Engineer: The target is phosphoribosyl-dephospho-CoA transferase from Bacillales.

Target sequence: MDIRVHDLLRIPSVGSLIVDTPIPDWVCDSIDHANWVVVRRDIAKHGMVPVGIRGNSRSQRFPAFLPMDAIIEKVEPEDLIEQRLWKSSPRRSQIDAFNFLDKLIEIYSAYSLSWGPTGSIGFELASGVPTAHVGSDLDVVIRTPQRLVQSVAQELIKFHKSFPVRIDVQLETPLGAVSLVEYAKGSGSMLLRTDLGPRLVKDPWIIV

Starting antibody Fv, numbered sequentially along each chain: VH: QVQLQQSGPELVRPGASVKMSCKASGYIFTSSVSHWVKQRPGQALEWIGMIYLFDGSITLNQKFRGKATLNVDKSSNTAYMQLSSLTSEDSAVYYCAREVRYYVYWGQGTTLTVSS VL: DIQMTQSPASLSASVGETVTITCRASENVEDVLTWYQQKQGKSPQLLVYNTEFLAEGVPSRFSGSGSGTQFSLKINSLQPEDFGGYFCQHRYKSPYTFGGGTKLEVK

A model of the two together, with the target as the first chain:
């Protein structure tokens, strides 16, 4: 099973998690409401996937590991777009960010981009739990196994500025993640988030 | 596997009220939506409304305002519908349907007969 | 309310034939259309969501298409188990109305 950062994994229970510290009550509550976890960036361990659980506040973030055989279902951010899951959401008229996905499909298809929503929007579309709210940013991952042309990055930023919500895009390269905004600036060095931690790079697709 | 078990058939007099139940098992349902649907013999399905199990919020077809009342009990994973001021026009099979993401699972139906 | 007009109301066909059922919305419902199968005396079962995506376990001989106000369900190479009732439903905005149904009979 090919599992990537930002993928959503359905699990049987909080008991499936491998942890080094006692599980906080809010983590148990979160999994009881939605038995989904998000793949996070960390050093791979044999037979296990690094995962994260978020609570209702920004301070409620809990890292864990998940045994591969505990995965019931995998949903990629791209699956949410392919299946157009916001279209049939019972909250479609309440969450404006869902309707902006239609506009992004048109824009991103012009460049044949592989992409999908993450964060509270992506989590709600995968799990059905109402984690999005009226003011939610639209968090997006774009899969970039090959270099995204910088002028395309600049054009995407220009389109995003026309939206009434903030669109936060991460480019996932084979080496790690870089912010689209930072890449589009074209200034010398940029922050690449790798499995071994952040590092400054000149080109996020090139080793060294 | 998701299974929905609806309450048994009801025979009631005009003017009465009836409360039906729909219990789900097999999957976590706190993030699901319970729909209620009416089907009179030989007729099309008619959407009554829905209730979101997470927060109890309701969207009701205007046609059923004052007729149908929706509730949930999260602890038992059970949705309820009450029909009031019953008439012969309310005689039908009533389905619950549970929407989990894009999937819609249906109960077996509850037959209501309103007879004087 | 958005009205769903389904045609034909009944359809006779033989095993192995290909049939098409149509559903027309009185207003644009984008691609938010669902198809159900309902056999006599049974509850409905999901076939297709968001116009074209097959529910789990639905054979590939079923396909959905359309957009806006005009939608179709196609069944290739009919099998004995395909005979029964078929309904469309839009889920674009409340109330989520159904089509009048199509009765598919063996003949």
């Amino acid at each position: 099973m090919d599992i990537r950062v930002h993928d959503l994994l359905r699990i049987p229970s909080v008991g499936s998690l491998i942890v080094d510290t006692p599980i906080p009550d809010w983590v148990c509550d979160s999994i009881d409401h939605a038995n989904w976890v998000v793949v996070r960036r960390d050093i791979a361990k044999h037979g296990m996937v690094p995962v994260g659980i978020r609570g209702n506040s920004r301070s409620q973030r809990f890292p864990a590991f998940l045994p591969m055989d505990a995965i019931i279902e995998k949903v990629e951010p791209e699956d949410l777009i392919e299946q157009r899951l916001w279209k049939s959401s019972p909250r479609r008229s309440q969450i404006d960010a869902f309707n902006f996905l239609d506009k992004l499909i048109e824009i991103y298809s012009a460049y044949s981009l592989s992409w999908g929503p993450t964060g509270s929007i992506g989590f709600e579309l995968a799990s059905g739990v109402p984690t999005a709210h009226v003011g939610s940013d639209l968090d997006v991952v774009i899969r970039t196994p090959q270099r995204l042309v910088q002028s395309v990055a600049q054009e995407l930023i220009k389109f995003h500025k026309s939206f009434p919500v903030r669109i936060d895009v991460q480019l996932e390269t084979p080496l790690g993640a870089v912010s689209l905004v930072e890449y589009a600036k074209g200034s010398g060095s940029m922050l690449l988030r790798t499995d071994l931690g952040p590092r400054l790079v000149k080109d996020p697709w090139i080793i060294v | 596997q998701v299974q929905l078990q609806q309450s048994g058939p009801e025979l009631v007099r005009p003017g009465a009220s009836v409360k039906m139940s729909c219990k789900a098992s097999g999957y976590i349902f706190t993030s699901s939506v319970s729909h209620w649907v009416k089907q009179r013999p030989g007729q099309a399905l008619e959407w009554i409304g829905m209730i979101y199990l997470f927060d109890g919020s309701i969207t009701l077809n205007q046609k059923f305002r004052g007729k149908a009342t929706l509730n949930v009990d999260k602890s038992s994973n059970t949705a309820y519908m009450q029909l009031s001021s019953l008439t012969s026009e309310d005689s039908a099979v009533y389905y619950c349907a549970r929407e989990v993401r894009y999937y819609v699972y249906w109960g077996q139906g509850t037959t209501l007969t309103v007879s004087s | 309310d958005i009205q769903m007009t389904q045609s034909p109301a009944s359809l006779s066909a033989s095993v192995g034939e290909t049939v098409t059922i149509t559903c027309r919305a009185s207003e644009n419902v984008e691609d938010v259309l669902t198809w159900y199968q309902q056999k006599q005396g049974k509850s409905p079962q999901l076939l297709v969501y968001n116009t074209e995506f097959l529910a789990e376990g639905v054979p590939s001989r079923f396909s959905g298409s359309g957009s806006g106000t005009q939608f179709s369900l196609k069944i290739n190479s009919l099998q004995p188990e395909d005979f029964g009732g078929y309904f469309c439903q839009h889920r674009y905005k409340s109330p989520y109305t159904f089509g009048g149904g199509t009765k598919l009979e063996v003949k």

All structures and binding effects here are computed, not measured.

The first mutant carries heavy-chain S31→G and Y102→R. The serine hydrogen-bonds to the backbone of target S127 and rests against G128 and V129; the tyrosine lies on target L85. Is affinity likely to rise or fall?

Analyst: Likely to rise, so both swaps stay. Glycine loses the hydrogen bond, but arginine forms a salt bridge with target E73 and a hydrogen bond with Q83. These polar links may outweigh the loss, though neither swap is tested alone.

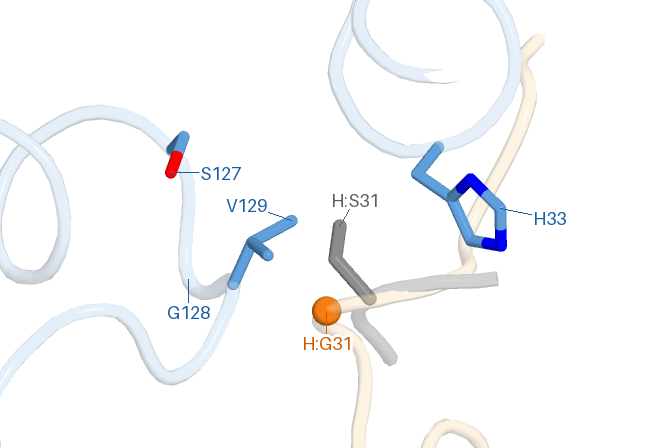
Heavy-chain S31→G near target S127, G128 and V129, with the old side chain gray, the new orange and the target blue. Each close-up shows one of several predicted models, with close polar atoms joined by dashes; the text follows the consensus of the predictions, so the two can differ.

Engineer: Heavy-chain F54 rests on target V129 and P130. True or false: F54→V weakens binding.

Analyst: False; predicted binding barely shifts, and phenylalanine stays. Valine touches target H33 and P130, apparently an even trade in packing.

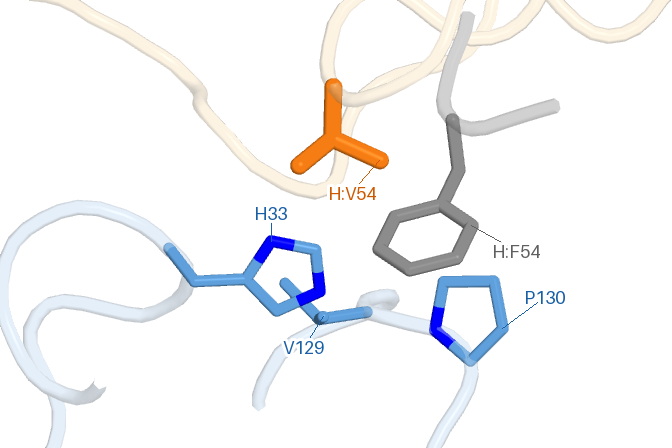
Heavy-chain F54→V near target H33, V129 and P130.

Engineer: Heavy-chain Y52 lies against target R91 and P130 and hydrogen-bonds to the G128 backbone. Rate Y52→N: helps, hurts or neutral?

Analyst: It hurts predicted binding and is dropped. Asparagine makes no lasting contact, probably lacking the ring's reach and surface.

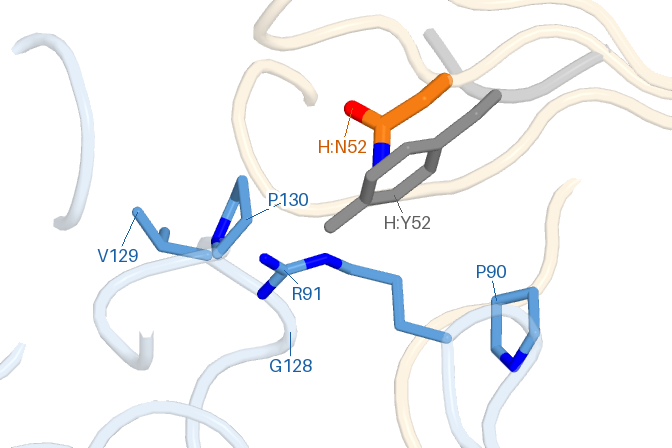
Heavy-chain Y52→N near target R91, G128 and P130.

Engineer: Light-chain R91 grazes target K87. How does R91→W compare with the best design so far?

Analyst: Its predicted affinity falls far short. Tryptophan only brushes target K87 and S88, while heavy-chain R102 and Y103 lose their bonds to the target. Its bulk may disturb the neighboring heavy-chain loop.

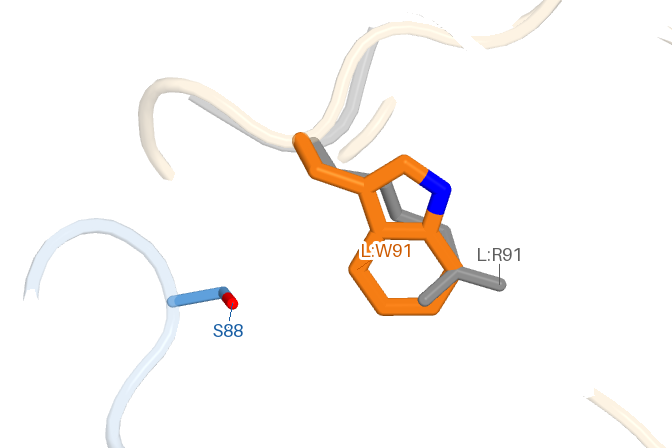
Light-chain R91→W near target S88, with the old binder laid onto the new pose.

Engineer: Heavy-chain V100 skims target S127, and light-chain F53 rests on target E82 and Q83. How does binding shift, if at all, with V100→I and F53→G?

Analyst: It shifts upward in the prediction, and both are kept. Neither new residue holds a steady contact, and heavy-chain R102 loses its salt bridge, so the contacts don't explain the gain.

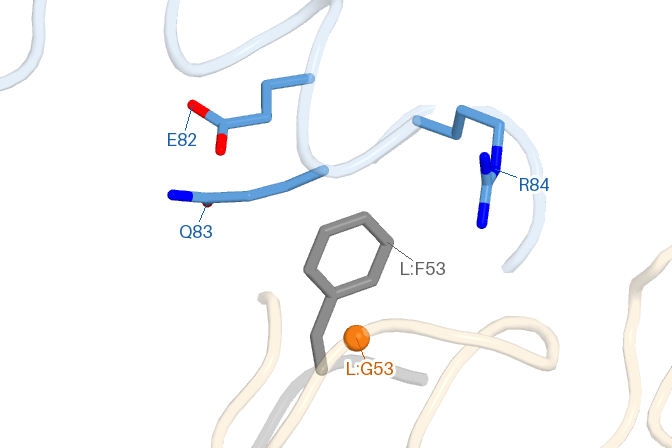
Light-chain F53→G near target E82, Q83 and R84.

Engineer: Heavy-chain E99, in CDR-H3, hardly reaches target S88. Is E99→Q likely to gain or lose affinity?

Analyst: Likely to gain, and it carries forward. Glutamine hydrogen-bonds to the backbone of target S88, plausibly because its amide can donate to a carbonyl, as charged glutamate cannot. Heavy-chain F29 also settles against target W36 and S127, although some light-chain contacts fade.

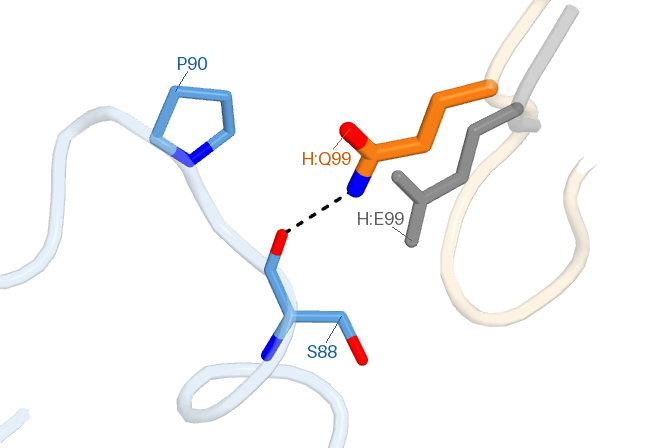
Heavy-chain E99→Q near target S88 and P90.

Engineer: Heavy-chain F54 now touches target H33, V129 and P130, and light-chain D31 forms a salt bridge with target K87. True or false: F54→L with D31→Y weakens binding.

Analyst: True, predicted binding is far weaker. No reliable pose emerges, so the new contacts are unknown. Removing the charge facing target K87 may contribute, but the swaps cannot be separated.

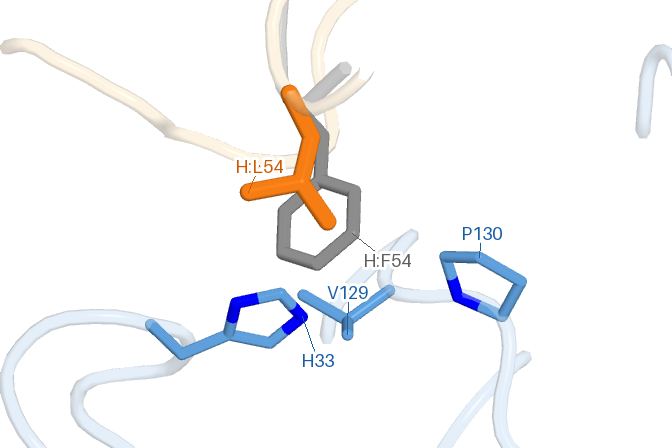
Heavy-chain F54→L near target H33, V129 and P130.

Engineer: Heavy-chain R102 hydrogen-bonds to target Q83 and leans on L85. Light-chain Y92 bonds through its backbone to target R92. How do you rate R102→Q with Y92→S?

Analyst: Neutral in the prediction, so neither is adopted. Both hydrogen bonds survive, presumably because glutamine is also long and polar, and a backbone bond needs no particular side chain.

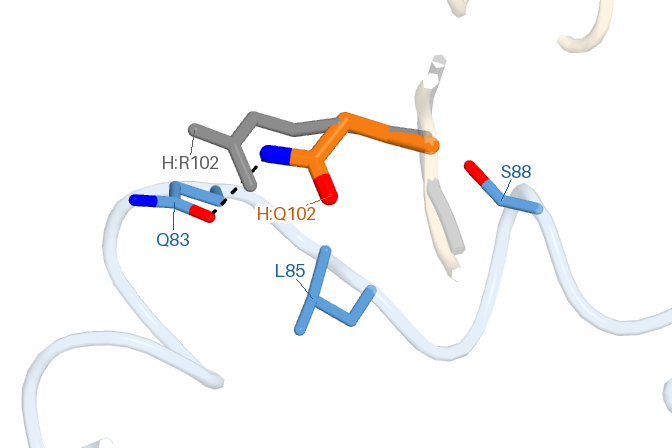
Heavy-chain R102→Q near target Q83, L85 and S88.

Engineer: Heavy-chain G31 skims target S127, G128 and V129, while light-chain E30 pairs with target K87. How does G31→W with E30→Y compare with the best design so far?

Analyst: It falls far short in modelled binding, with no trustworthy pose. Tryptophan may crowd a close approach, and tyrosine cannot keep the salt bridge; either could matter.

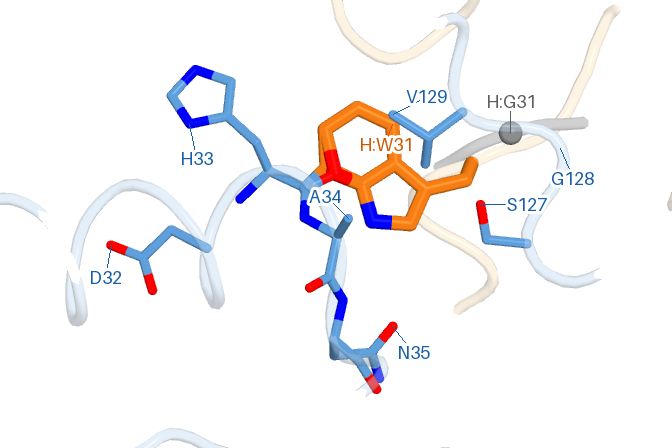
Heavy-chain G31→W near target H33, S127, G128 and V129.

Engineer: Light-chain Y49, in the framework, grazes target Q83, and light-chain R91 grazes target R92. Does binding shift with Y49→S and R91→L?

Analyst: Sharply downward, by prediction. Serine has no stable contact, and leucine just brushes target K87. Hydrogen bonds from heavy-chain R102 and light-chain N50 disappear, suggesting an indirect effect on nearby loops.

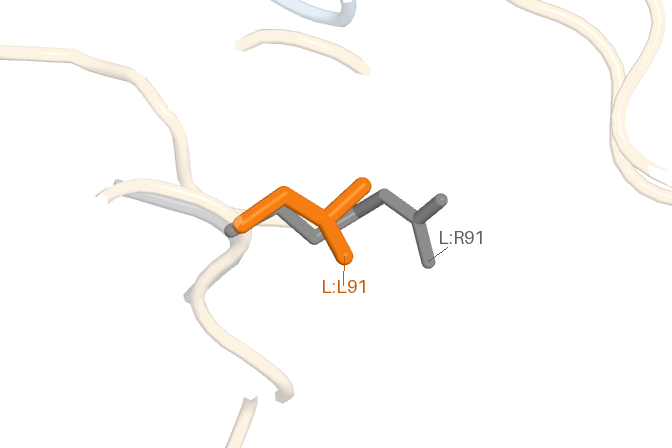
Light-chain R91→L, with no target residue close enough to draw.

Engineer: Heavy-chain F54 still touches target H33, V129 and P130. In the current background, is F54→V likely to gain or lose affinity?

Analyst: Likely to gain, making this the best design so far. Valine keeps the contact with target H33, and heavy-chain Y52 gains packing against target P130. The smaller residue may let that tyrosine settle. Since this swap is neutral earlier, its value seems to depend on the intervening changes.

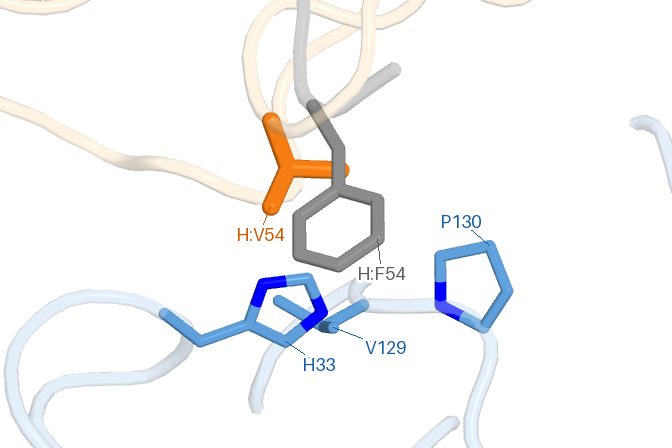
Heavy-chain F54→V beside target H33, V129 and P130.

Engineer: Heavy-chain V54 sits against target H33, and light-chain Y96 brushes target P90. True or false: V54→L with Y96→R weakens binding.

Analyst: True, it is predicted to be much weaker. Both new residues keep those same contacts, which leaves the drop unexplained.

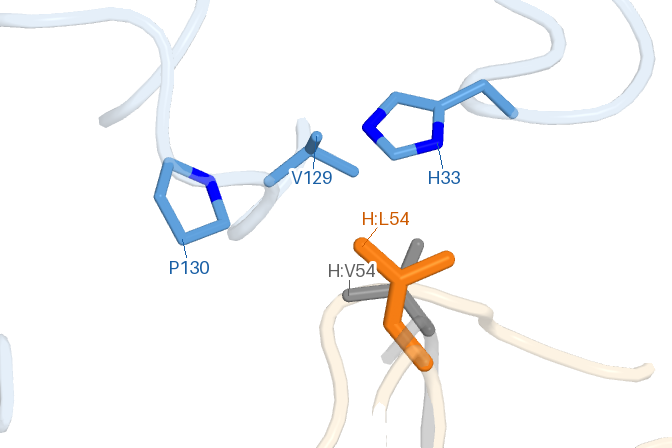
Heavy-chain V54→L near target H33, V129 and P130.

Engineer: Heavy-chain Y27 rests on target I72, and the backbone of light-chain R91 now hydrogen-bonds to target R92. Does Y27→F with R91→L help, hurt or neither?

Analyst: Neither, in the prediction, and the pair is left out. Phenylalanine still meets target I72, suggesting the hydroxyl is dispensable. Leucine loses the backbone bond yet is tolerated. That casts suspicion on light-chain Y49→S in the earlier pair, though the backgrounds differ.

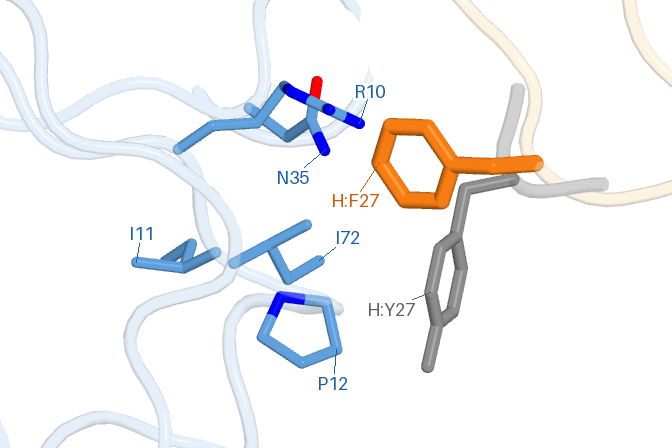
Heavy-chain Y27→F near target R10, P12 and I72.

Engineer: With heavy-chain Y27 still on target I72, how does Y27→K compare with the best design so far?

Analyst: It matches closely in predicted affinity, so tyrosine stays. Lysine also lies against target I72, its hydrocarbon stem probably standing in for the ring.

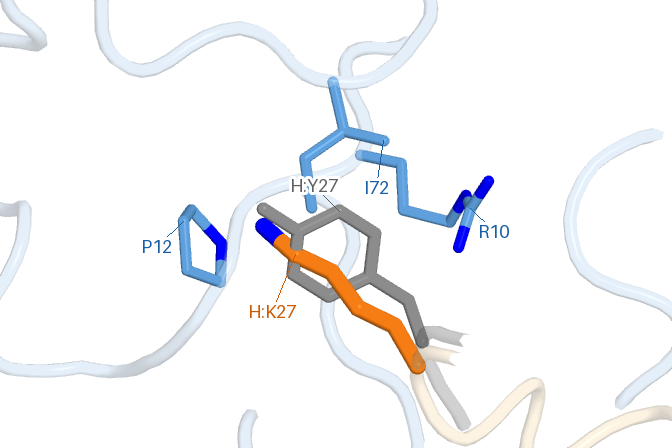
Heavy-chain Y27→K near target R10, P12 and I72.

Engineer: Light-chain N50 hydrogen-bonds to target S88. How does binding shift, if at all, with N50→S?

Analyst: Computed binding hardly moves, and asparagine remains. Serine only grazes target K87 and S88, so the lost bond seems to contribute little.

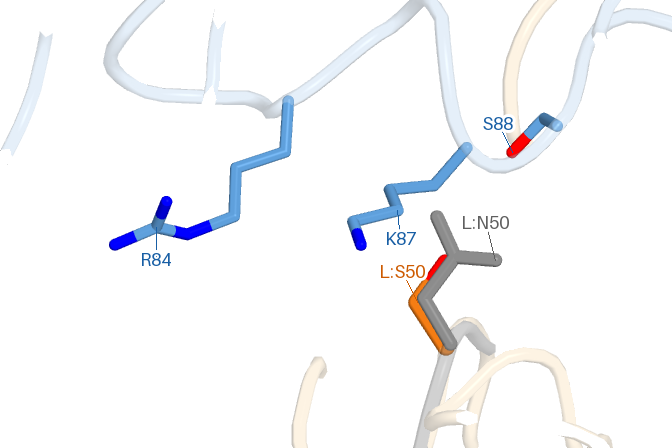
Light-chain N50→S near target R84, K87 and S88.

Engineer: Heavy-chain G31 skims target S127 through V129, and light-chain N50 bonds to target S88. Is G31→Q with N50→G likely to gain or lose affinity?

Analyst: Likely to lose a great deal, with no dependable pose. Since the asparagine's bond appears expendable, crowding by glutamine is plausible, but the new glycine could also loosen its light-chain loop.

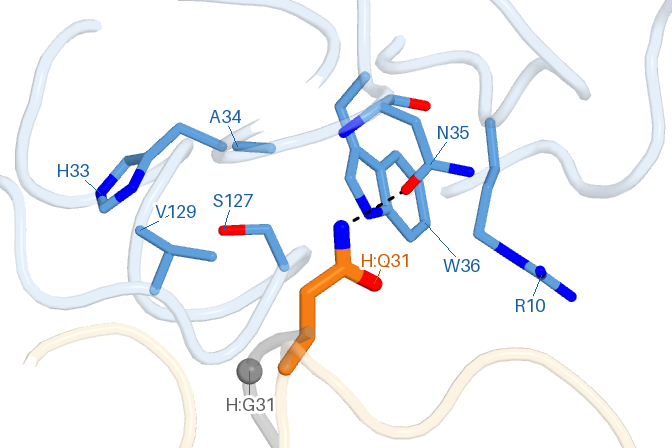
Heavy-chain G31→Q near target H33, W36, S127 and V129.

Engineer: Heavy-chain Q99 bonds to the backbone of target S88. Light-chain Y92 lies against target R92 and bonds to it through its own backbone. True or false: Q99→Y with Y92→D weakens binding.

Analyst: True, expected binding is far weaker. Aspartate keeps the backbone bond and adds a salt bridge to target R92, but the new tyrosine finds no steady partner. Heavy-chain R101 and R102 also lose packing on target A126 and L85, respectively. Disturbing CDR-H3 may cost more than the charge pair returns.

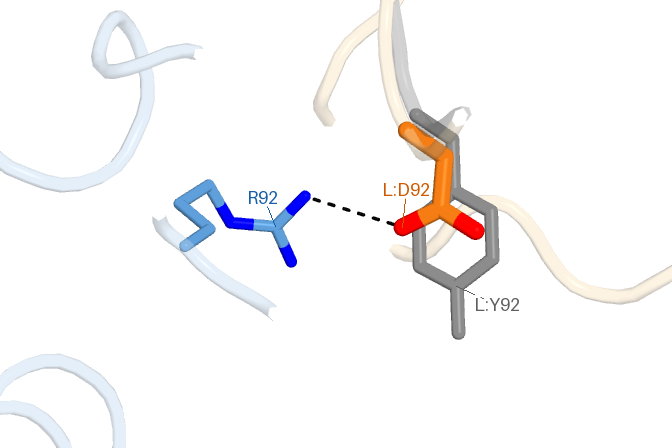
Light-chain Y92→D near target R92.

Engineer: Which design is best overall?

Analyst: The one with heavy-chain S31→G, F54→V, E99→Q, V100→I and Y102→R, plus light-chain F53→G. It is predicted to bind far better than the start, with a confidently modelled interface.

Final sequence: VH: QVQLQQSGPELVRPGASVKMSCKASGYIFTGSVSHWVKQRPGQALEWIGMIYLVDGSITLNQKFRGKATLNVDKSSNTAYMQLSSLTSEDSAVYYCARQIRRYVYWGQGTTLTVSS VL: DIQMTQSPASLSASVGETVTITCRASENVEDVLTWYQQKQGKSPQLLVYNTEGLAEGVPSRFSGSGSGTQFSLKINSLQPEDFGGYFCQHRYKSPYTFGGGTKLEVK

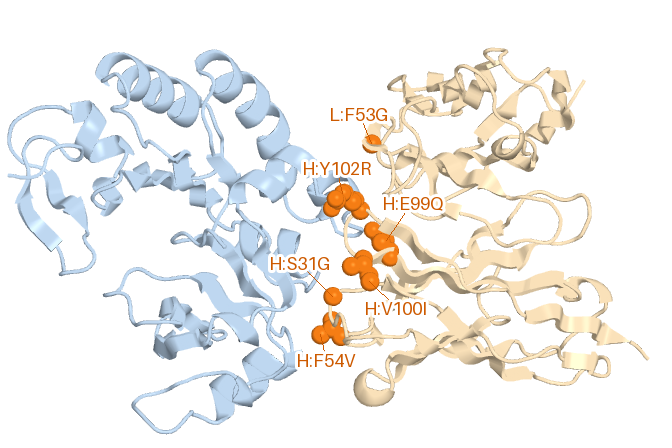
The whole final complex, with the target pale blue, the binder pale orange and side chains that differ from the start as orange spheres.

Engineer: What does this target want from a binder?

Analyst: The predictions favor an amide at heavy-chain 99 for the backbone of target S88, tyrosine at heavy-chain 52 against target P90 and P130, and, in the final background, a compact valine at heavy-chain 54 beside target H33. Single swaps support each.

In the model, heavy-chain R101 pairs with target E73, heavy-chain F29 packs against target W36, and a long polar residue at heavy-chain 102 reaches target Q83. Paired swaps suggest keeping heavy-chain 31 tiny and light-chain 30 and 31 acidic, facing target K87. Heavy-chain 27 and light-chain 50 allow some variety.

The predictions disfavor asparagine at heavy-chain 52 and tryptophan at light-chain 91. Less certainly, because these swaps come in pairs, they also argue against leucine at heavy-chain 54, tyrosine at heavy-chain 99, and replacing light-chain Y49 or Y96, however little those two touch the target.